# Nanobody variants against an ImmA/IrrE family metallo-endopeptidase

A cysteine, set between an arginine and an aspartate in a loop, is the most distinctive residue of this site on a bacterial ImmA/IrrE family metallo-endopeptidase. Nearby helices and a strand present mostly alanine, valine and leucine. The binder was a nanobody, and all structures and shifts in binding described here were computed, with none measured.

Target sequence: MDPVQVAADWGLKVAVEEFGDAARAVAAEYDPRLKTIRVNARVLGDRCDAAGTLAACVAHELYHHLEHIGCVRSRPGGRQREALADAYARRYFDLAVDPAQVRRTLER

Starting nanobody: QVQLVESGGALVQPGGSLRLSCAASGFDFPSGYFRWYRQAPGKEREWVAGMVVKYNVISYEDSVKGRFTISRDDARNTVYLQMNSLKPEDTAVYYCNVGEDPGYWGQGTQVTVSS

Residues are numbered sequentially along each chain, without an antibody numbering scheme. Every change was made in the nanobody, and each variant was compared with the parent sequence, the best design up to that point.

## Y33T/K54Y

Tyr33 in CDR1 lay against target Val16, Ala41 and Leu44, while Lys54 in CDR2 touched target Ala51. With threonine and tyrosine in their places, predicted affinity was far lower. No reliable complex emerged. Threonine may have been too short to cover the ring's hydrophobic patch, though either change could have been responsible.

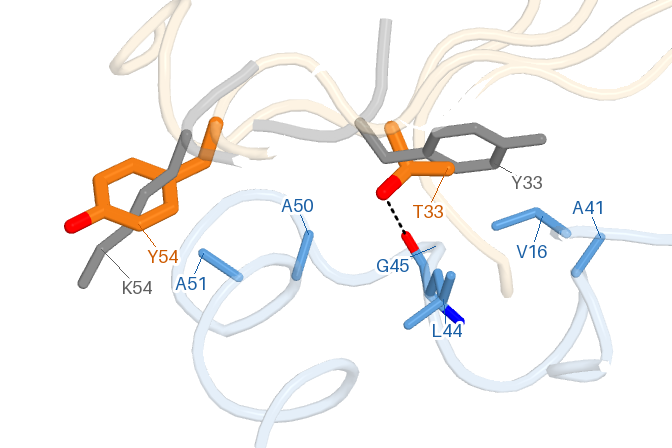
Y33T/K54Y near target Val16, Ala41, Leu44 and Ala51, with old side chains in gray, new ones in orange and target residues in blue. Dashes in these pictures mark polar contacts in a single prediction; only those that persist from model to model count as bonds in the text.

## V52F/Y55N/V57W

These changes all fell in CDR2. Val52 touched target Ala51 and Leu54, Tyr55 covered those residues plus Val4 and Ala55, and Val57 met target Val14, Ala15, Val16 and Leu54. The variant ranked far worse and could not be placed with confidence. Large rings may have crowded the valine sites, while asparagine offered little nonpolar surface.

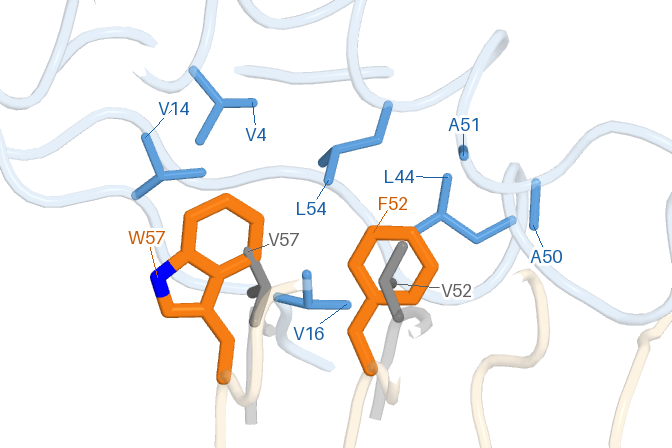
V52F and V57W beside target Val14, Val16, Ala51 and Leu54.

## G99R

Gly99 in CDR3 only grazed target Gly45, Asp46 and Arg47. Arginine here was predicted to boost binding, and the variant became the parent sequence. The new side chain rested on target Cys48, probably helping by reaching loop surface that glycine could not. Its charge might also suit the loop's aspartates, although no salt bridge was seen.

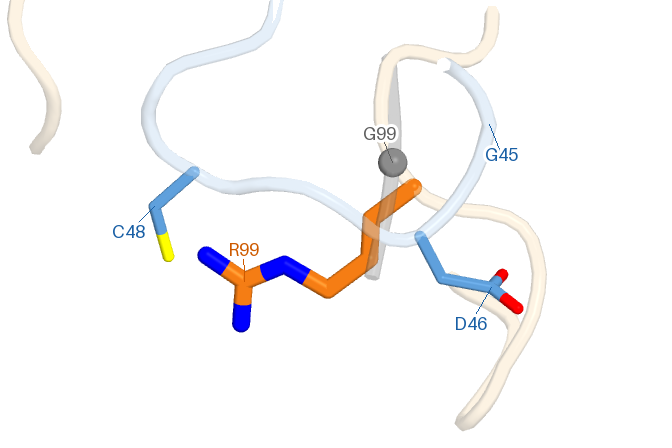
G99R alongside target Gly45, Asp46 and Cys48.

## S31N/Y33F/V57I

Ser31 in CDR1 formed backbone-to-backbone hydrogen bonds with target Ala50 and Ala51, and Tyr33 and Val57 sat on their hydrophobic patches. Together the changes were predicted to be harmless but no help, and they were not kept. Asn31 preserved the bonds and touched target Asp49, while Phe33 and Ile57 retained their predecessors' partners, as expected for similar side chains. Tyr55 gained a hydrogen bond to target Asp2 but left Ala55.

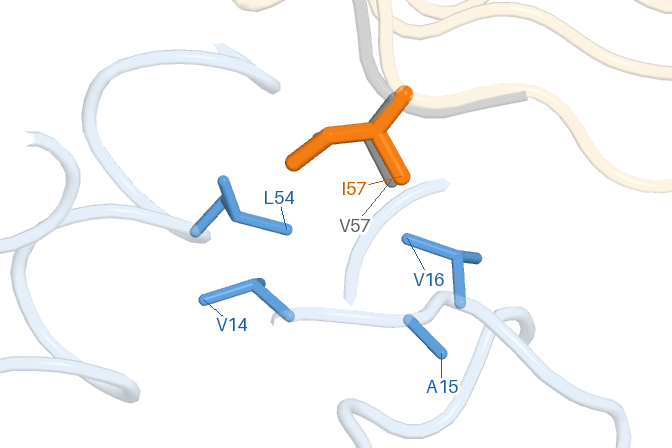
V57I next to target Val14, Ala15, Val16 and Leu54.

## G32K/F34M

In CDR1, Gly32 brushed target Ala50 and Phe34 had no lasting target contact. The variant was a better predicted binder, and both changes joined G99R in the parent sequence. Lys32 hydrogen-bonded to the backbone of target Cys48, whereas Met34 stayed out of contact. Tyr55 gained a hydrogen bond to target Asp2, and Glu100 lost its backbone bond with target Gly45. Lysine's long hydrogen-bond donor offered a plausible explanation, but neither change was tested alone.

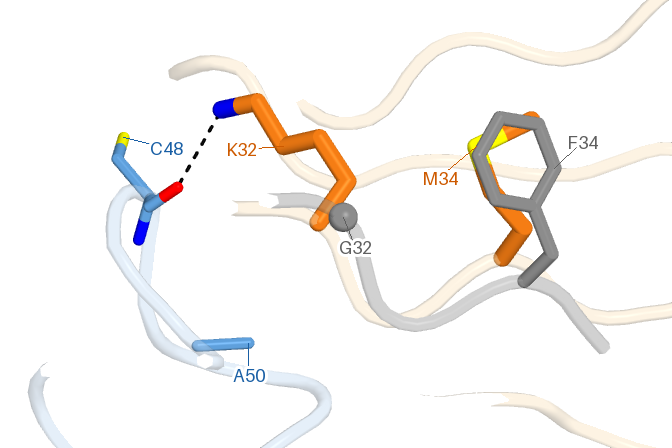
G32K/F34M with target Cys48 and Ala50.

## S31V/K54I/R99M

Ser31 held the backbone of target Ala50 and Ala51, Lys54 touched target Ala51, and Arg99 now lay along target Asp46, Arg47 and Cys48. Making all three hydrophobic was predicted to diminish binding sharply. The model found no dependable arrangement. Losing two positive charges near an aspartate-bearing loop may have mattered, as might branching beside the backbone bonds.

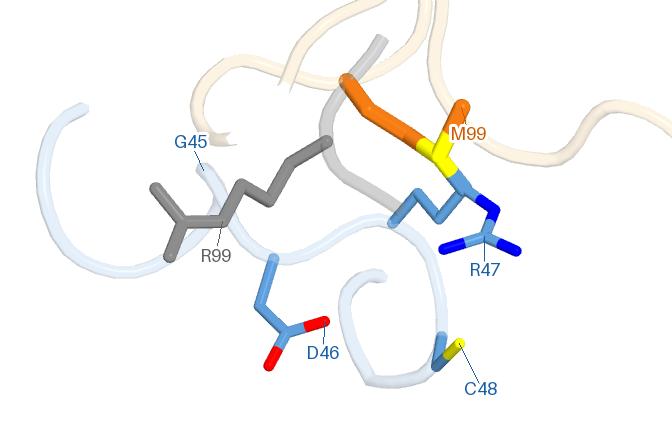
R99M by target Gly45, Asp46, Arg47 and Cys48.

## K32W/S59I

Lys32 was hydrogen-bonded to the backbone of target Cys48, and Ser59 in CDR2 scarcely reached target Val16. This pair ranked far worse. Trp32 leaned on Cys48 without the bond, and Ile59 met target Val16 and Glu17. However, Tyr33 lost target Val16 and Ala41, Arg99 lost target Asp46, and Glu100 came close to that like-charged aspartate. The added bulk seemed to disturb existing contacts.

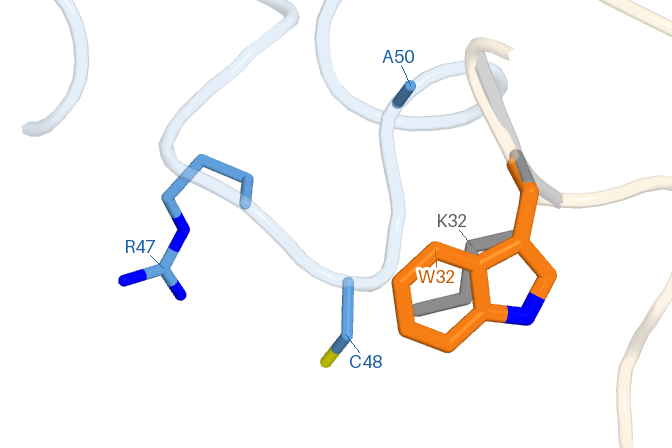
K32W beside target Arg47, Cys48 and Ala50.

## D101R

Asp101 in CDR3 rested against target Cys48. Reversing its charge left predicted affinity about the same, so the parent sequence stood. Arg101 touched the same cysteine, suggesting that this contact depended little on the sign of the charge.

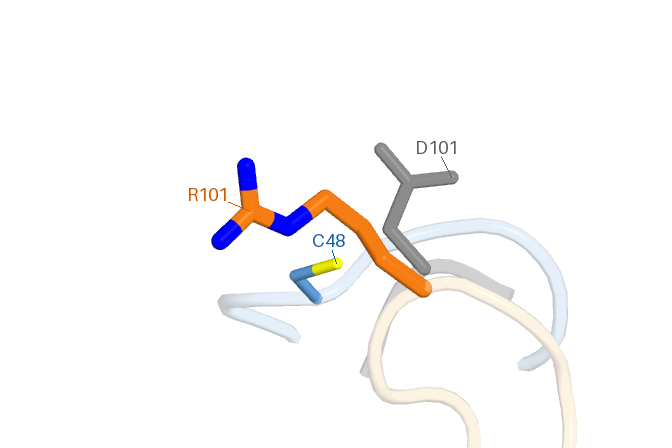
D101R next to target Cys48.

## K32D/V57I

Lys32 bonded to the backbone of target Cys48, while Val57 covered target Val14 through Val16 and Leu54. The result was a much poorer predicted binder. Asp32 hydrogen-bonded to the backbone of target Ala50 and Ala51, and Ser31 lost its own bonds there. The new carboxylate also sat near target Asp49. Ile57 lost target Leu54, and Tyr33 shifted from target Val16 toward Ala50. Since V57I had appeared in a neutral variant, repulsion and rearrangement around Asp32 were the likelier cause.

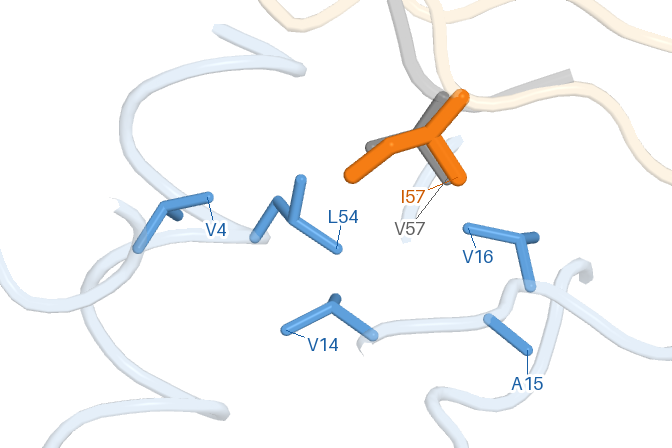
V57I among target Val4, Val14, Val16 and Leu54.

## Y33F

Tyr33 contacted target Val16, Ala41, Leu44 and Gly45. Removing only its hydroxyl was predicted to be harmless, with no gain to carry forward. Phe33 kept the same partners, and Ser59 settled against target Val16. The ring apparently did the work on this nonpolar patch.

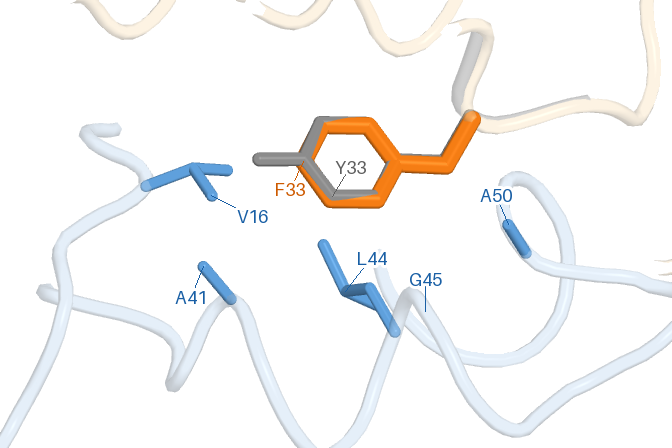
Y33F facing target Val16, Ala41, Leu44 and Gly45.

## Y33E/R35N/E100L

Beside the Tyr33 patch, Arg35 in CDR1 touched target Gly45 and hydrogen-bonded to its backbone. Glu100 in CDR3 had only a glancing contact with target Cys48. Predicted affinity was far lower after these changes, and the binding geometry was uncertain. Glutamate would bring charge onto a hydrophobic surface, and asparagine might fall short of Gly45, but their effects could not be separated.

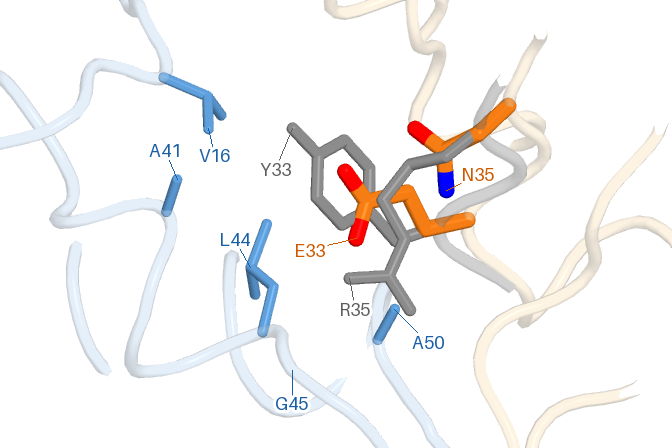
Y33E and R35N near target Val16, Ala41, Leu44 and Gly45.

## S31D/D101N

Ser31 made its backbone bonds with target Ala50 and Ala51, and Asp101 touched target Cys48. The combination was predicted to be harmful. Asp31 kept the bonds but placed a negative charge near target Asp49, while Asn101 nearly lost the cysteine. Repulsion was a reasonable explanation, given that asparagine had been tolerated at position 31, although the looser CDR3 contact may have contributed.

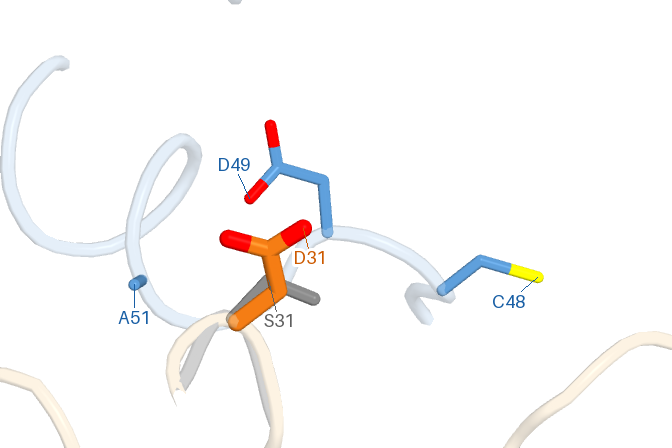
S31D beside target Cys48, Asp49 and Ala51.

## S31M/K54L/Y55T

Ser31 and Lys54 both met target Ala51, with Ser31 also bonded to Ala50. Tyr55 spanned target Asp2, Val4, Ala51, Leu54 and Ala55 and hydrogen-bonded to Asp2. This variant ranked far worse, with no trustworthy modelled complex. Threonine probably could not both cover the helical surface and reach Asp2, though the other changes remained suspects too.

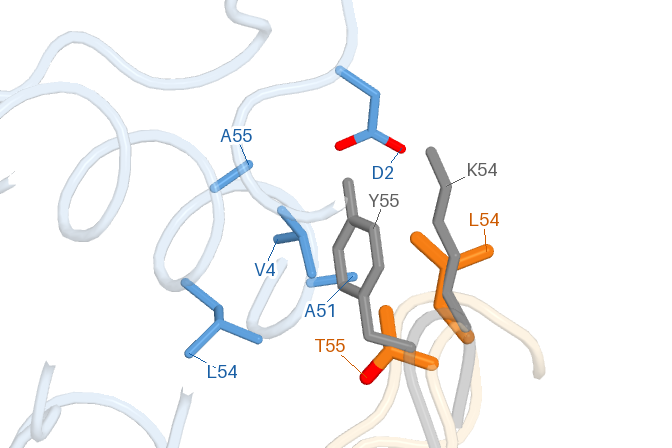
K54L and Y55T, laid onto the earlier design's pose, with target Asp2, Val4, Ala51, Leu54 and Ala55.

## Y33W/V52D/E100S

Tyr33 occupied the patch around target Leu44, Val52 touched target Ala51 and Leu54, and Glu100 skimmed target Cys48. These changes were predicted to diminish binding greatly, and no convincing placement was found. Aspartate at position 52 would face nonpolar residues without a charge partner, and tryptophan may have been too large for position 33.

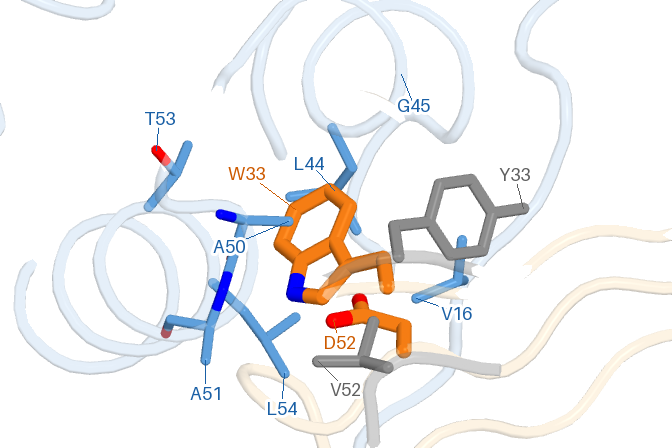
Y33W and V52D, laid onto the earlier design's pose, near target Val16, Leu44, Ala51 and Leu54.

## S31F/K54M

Ser31 was bonded through its backbone to target Ala50 and Ala51, and Lys54 lay against the latter. With both made hydrophobic, predicted affinity was much lower. Those contacts survived, and Phe31 added one with target Asp49. Elsewhere, Tyr55 lost target Asp2 and Arg99 lost target Arg47. Glu100 gained a backbone hydrogen bond to target Asp46, but Asp101 approached that same negative charge. The local contacts did not explain the drop, which may have reflected these wider shifts.

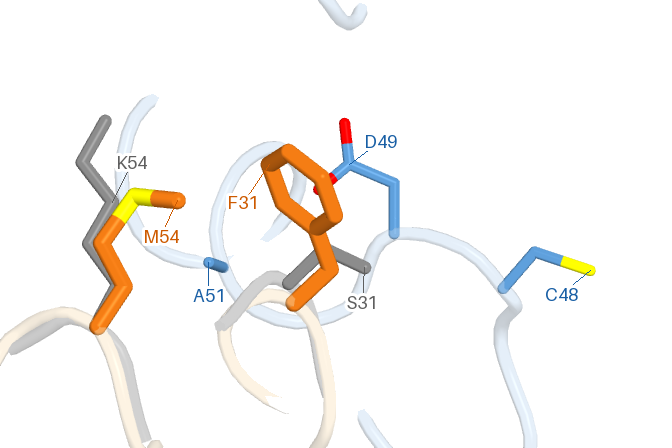
S31F/K54M with target Cys48, Asp49 and Ala51.

## Y33F/V57I/I58T

Tyr33 and Val57 both touched target Val16 from their respective patches, while Ile58 in CDR2 made no persistent target contact. The variant ranked better and became the parent sequence. Phe33 kept the ring's contacts, Ile57 narrowed to target Val14 and Val16, and Thr58 just reached Val16. Ser59 now lay against target Val16 and framework Trp47 against target Glu18, while Val52 lost target Leu54 and Tyr55 lost target Ala55.

A closer fit along the target strand may have outweighed those losses. Y33F alone had been neutral and I58T was the only previously untried change, but the gain could be credited only to the combination.

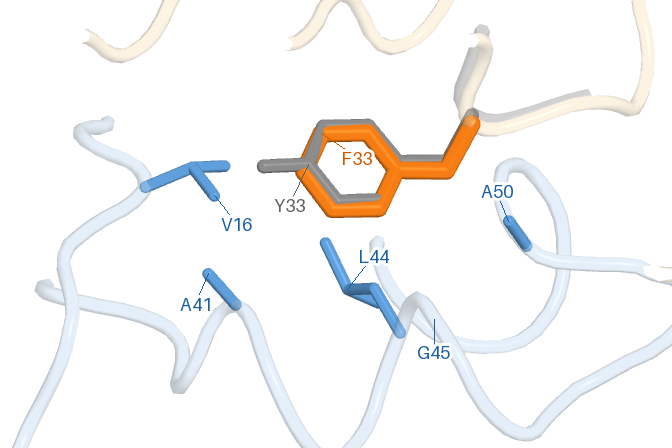
Y33F against target Val16, Ala41, Leu44 and Gly45.

## Y55T/R99E

Tyr55 hydrogen-bonded to target Asp2 and covered Val4, Ala51 and Leu54, while Arg99 ran along target Asp46 through Cys48. Replacing both gave a far poorer predicted binder, whose position on the target was unresolved. Threonine removed the ring and its reach, and glutamate would put negative charge near target Asp46. Either could have accounted for the loss.

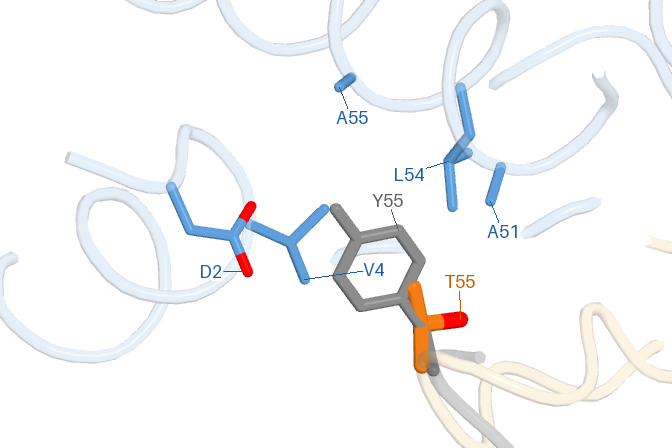
Y55T near target Asp2, Val4, Ala51, Leu54 and Ala55.

## The final design

The best design carried G32K/Y33F/F34M/V57I/I58T/G99R. Its predicted affinity was far higher than that of the starting nanobody, and its interface was modelled with confidence.

Final nanobody: QVQLVESGGALVQPGGSLRLSCAASGFDFPSKFMRWYRQAPGKEREWVAGMVVKYNITSYEDSVKGRFTISRDDARNTVYLQMNSLKPEDTAVYYCNVREDPGYWGQGTQVTVSS

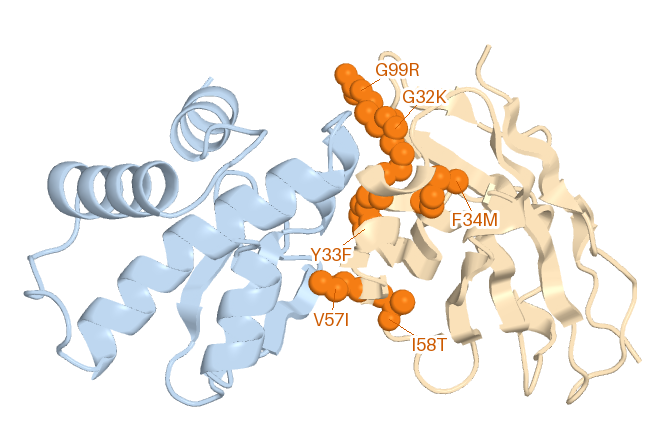
The final complex, with the target in pale blue, the nanobody in pale orange and side chains that differ from the start as orange spheres.

## What the predictions favored at this site

At the target's Gly45–Asp49 loop, the predictions favored long, positively charged side chains. Nanobody Arg99, the only gain isolated by a single change, lay along the loop, while Lys32 and Arg35 hydrogen-bonded to its backbone. Position 31 bonded through its own backbone to target Ala50 and Ala51 and suited a small, neutral, polar residue such as serine or asparagine.

The target's nonpolar surface favored phenylalanine or tyrosine at nanobody position 33, valine at 52, and valine or isoleucine at 57. Tyr55 combined hydrophobic cover with a hydrogen bond to target Asp2, and Lys54 rested on target Ala51. Along the target strand and the loop after it, Ser59 hydrogen-bonded to the Val16 backbone and Trp47 touched Glu18, in a design with threonine at 58.

The predictions argued against acidic residues at nanobody positions 31, 32 and 99, and against charge on the hydrophobic patches at 33 and 52. They also disfavored hydrophobic replacements at 31 and 54, large rings at 32, 52 and 57, and shortening Tyr55. These warnings all came from variants with several changes, so they were less certain for any one position.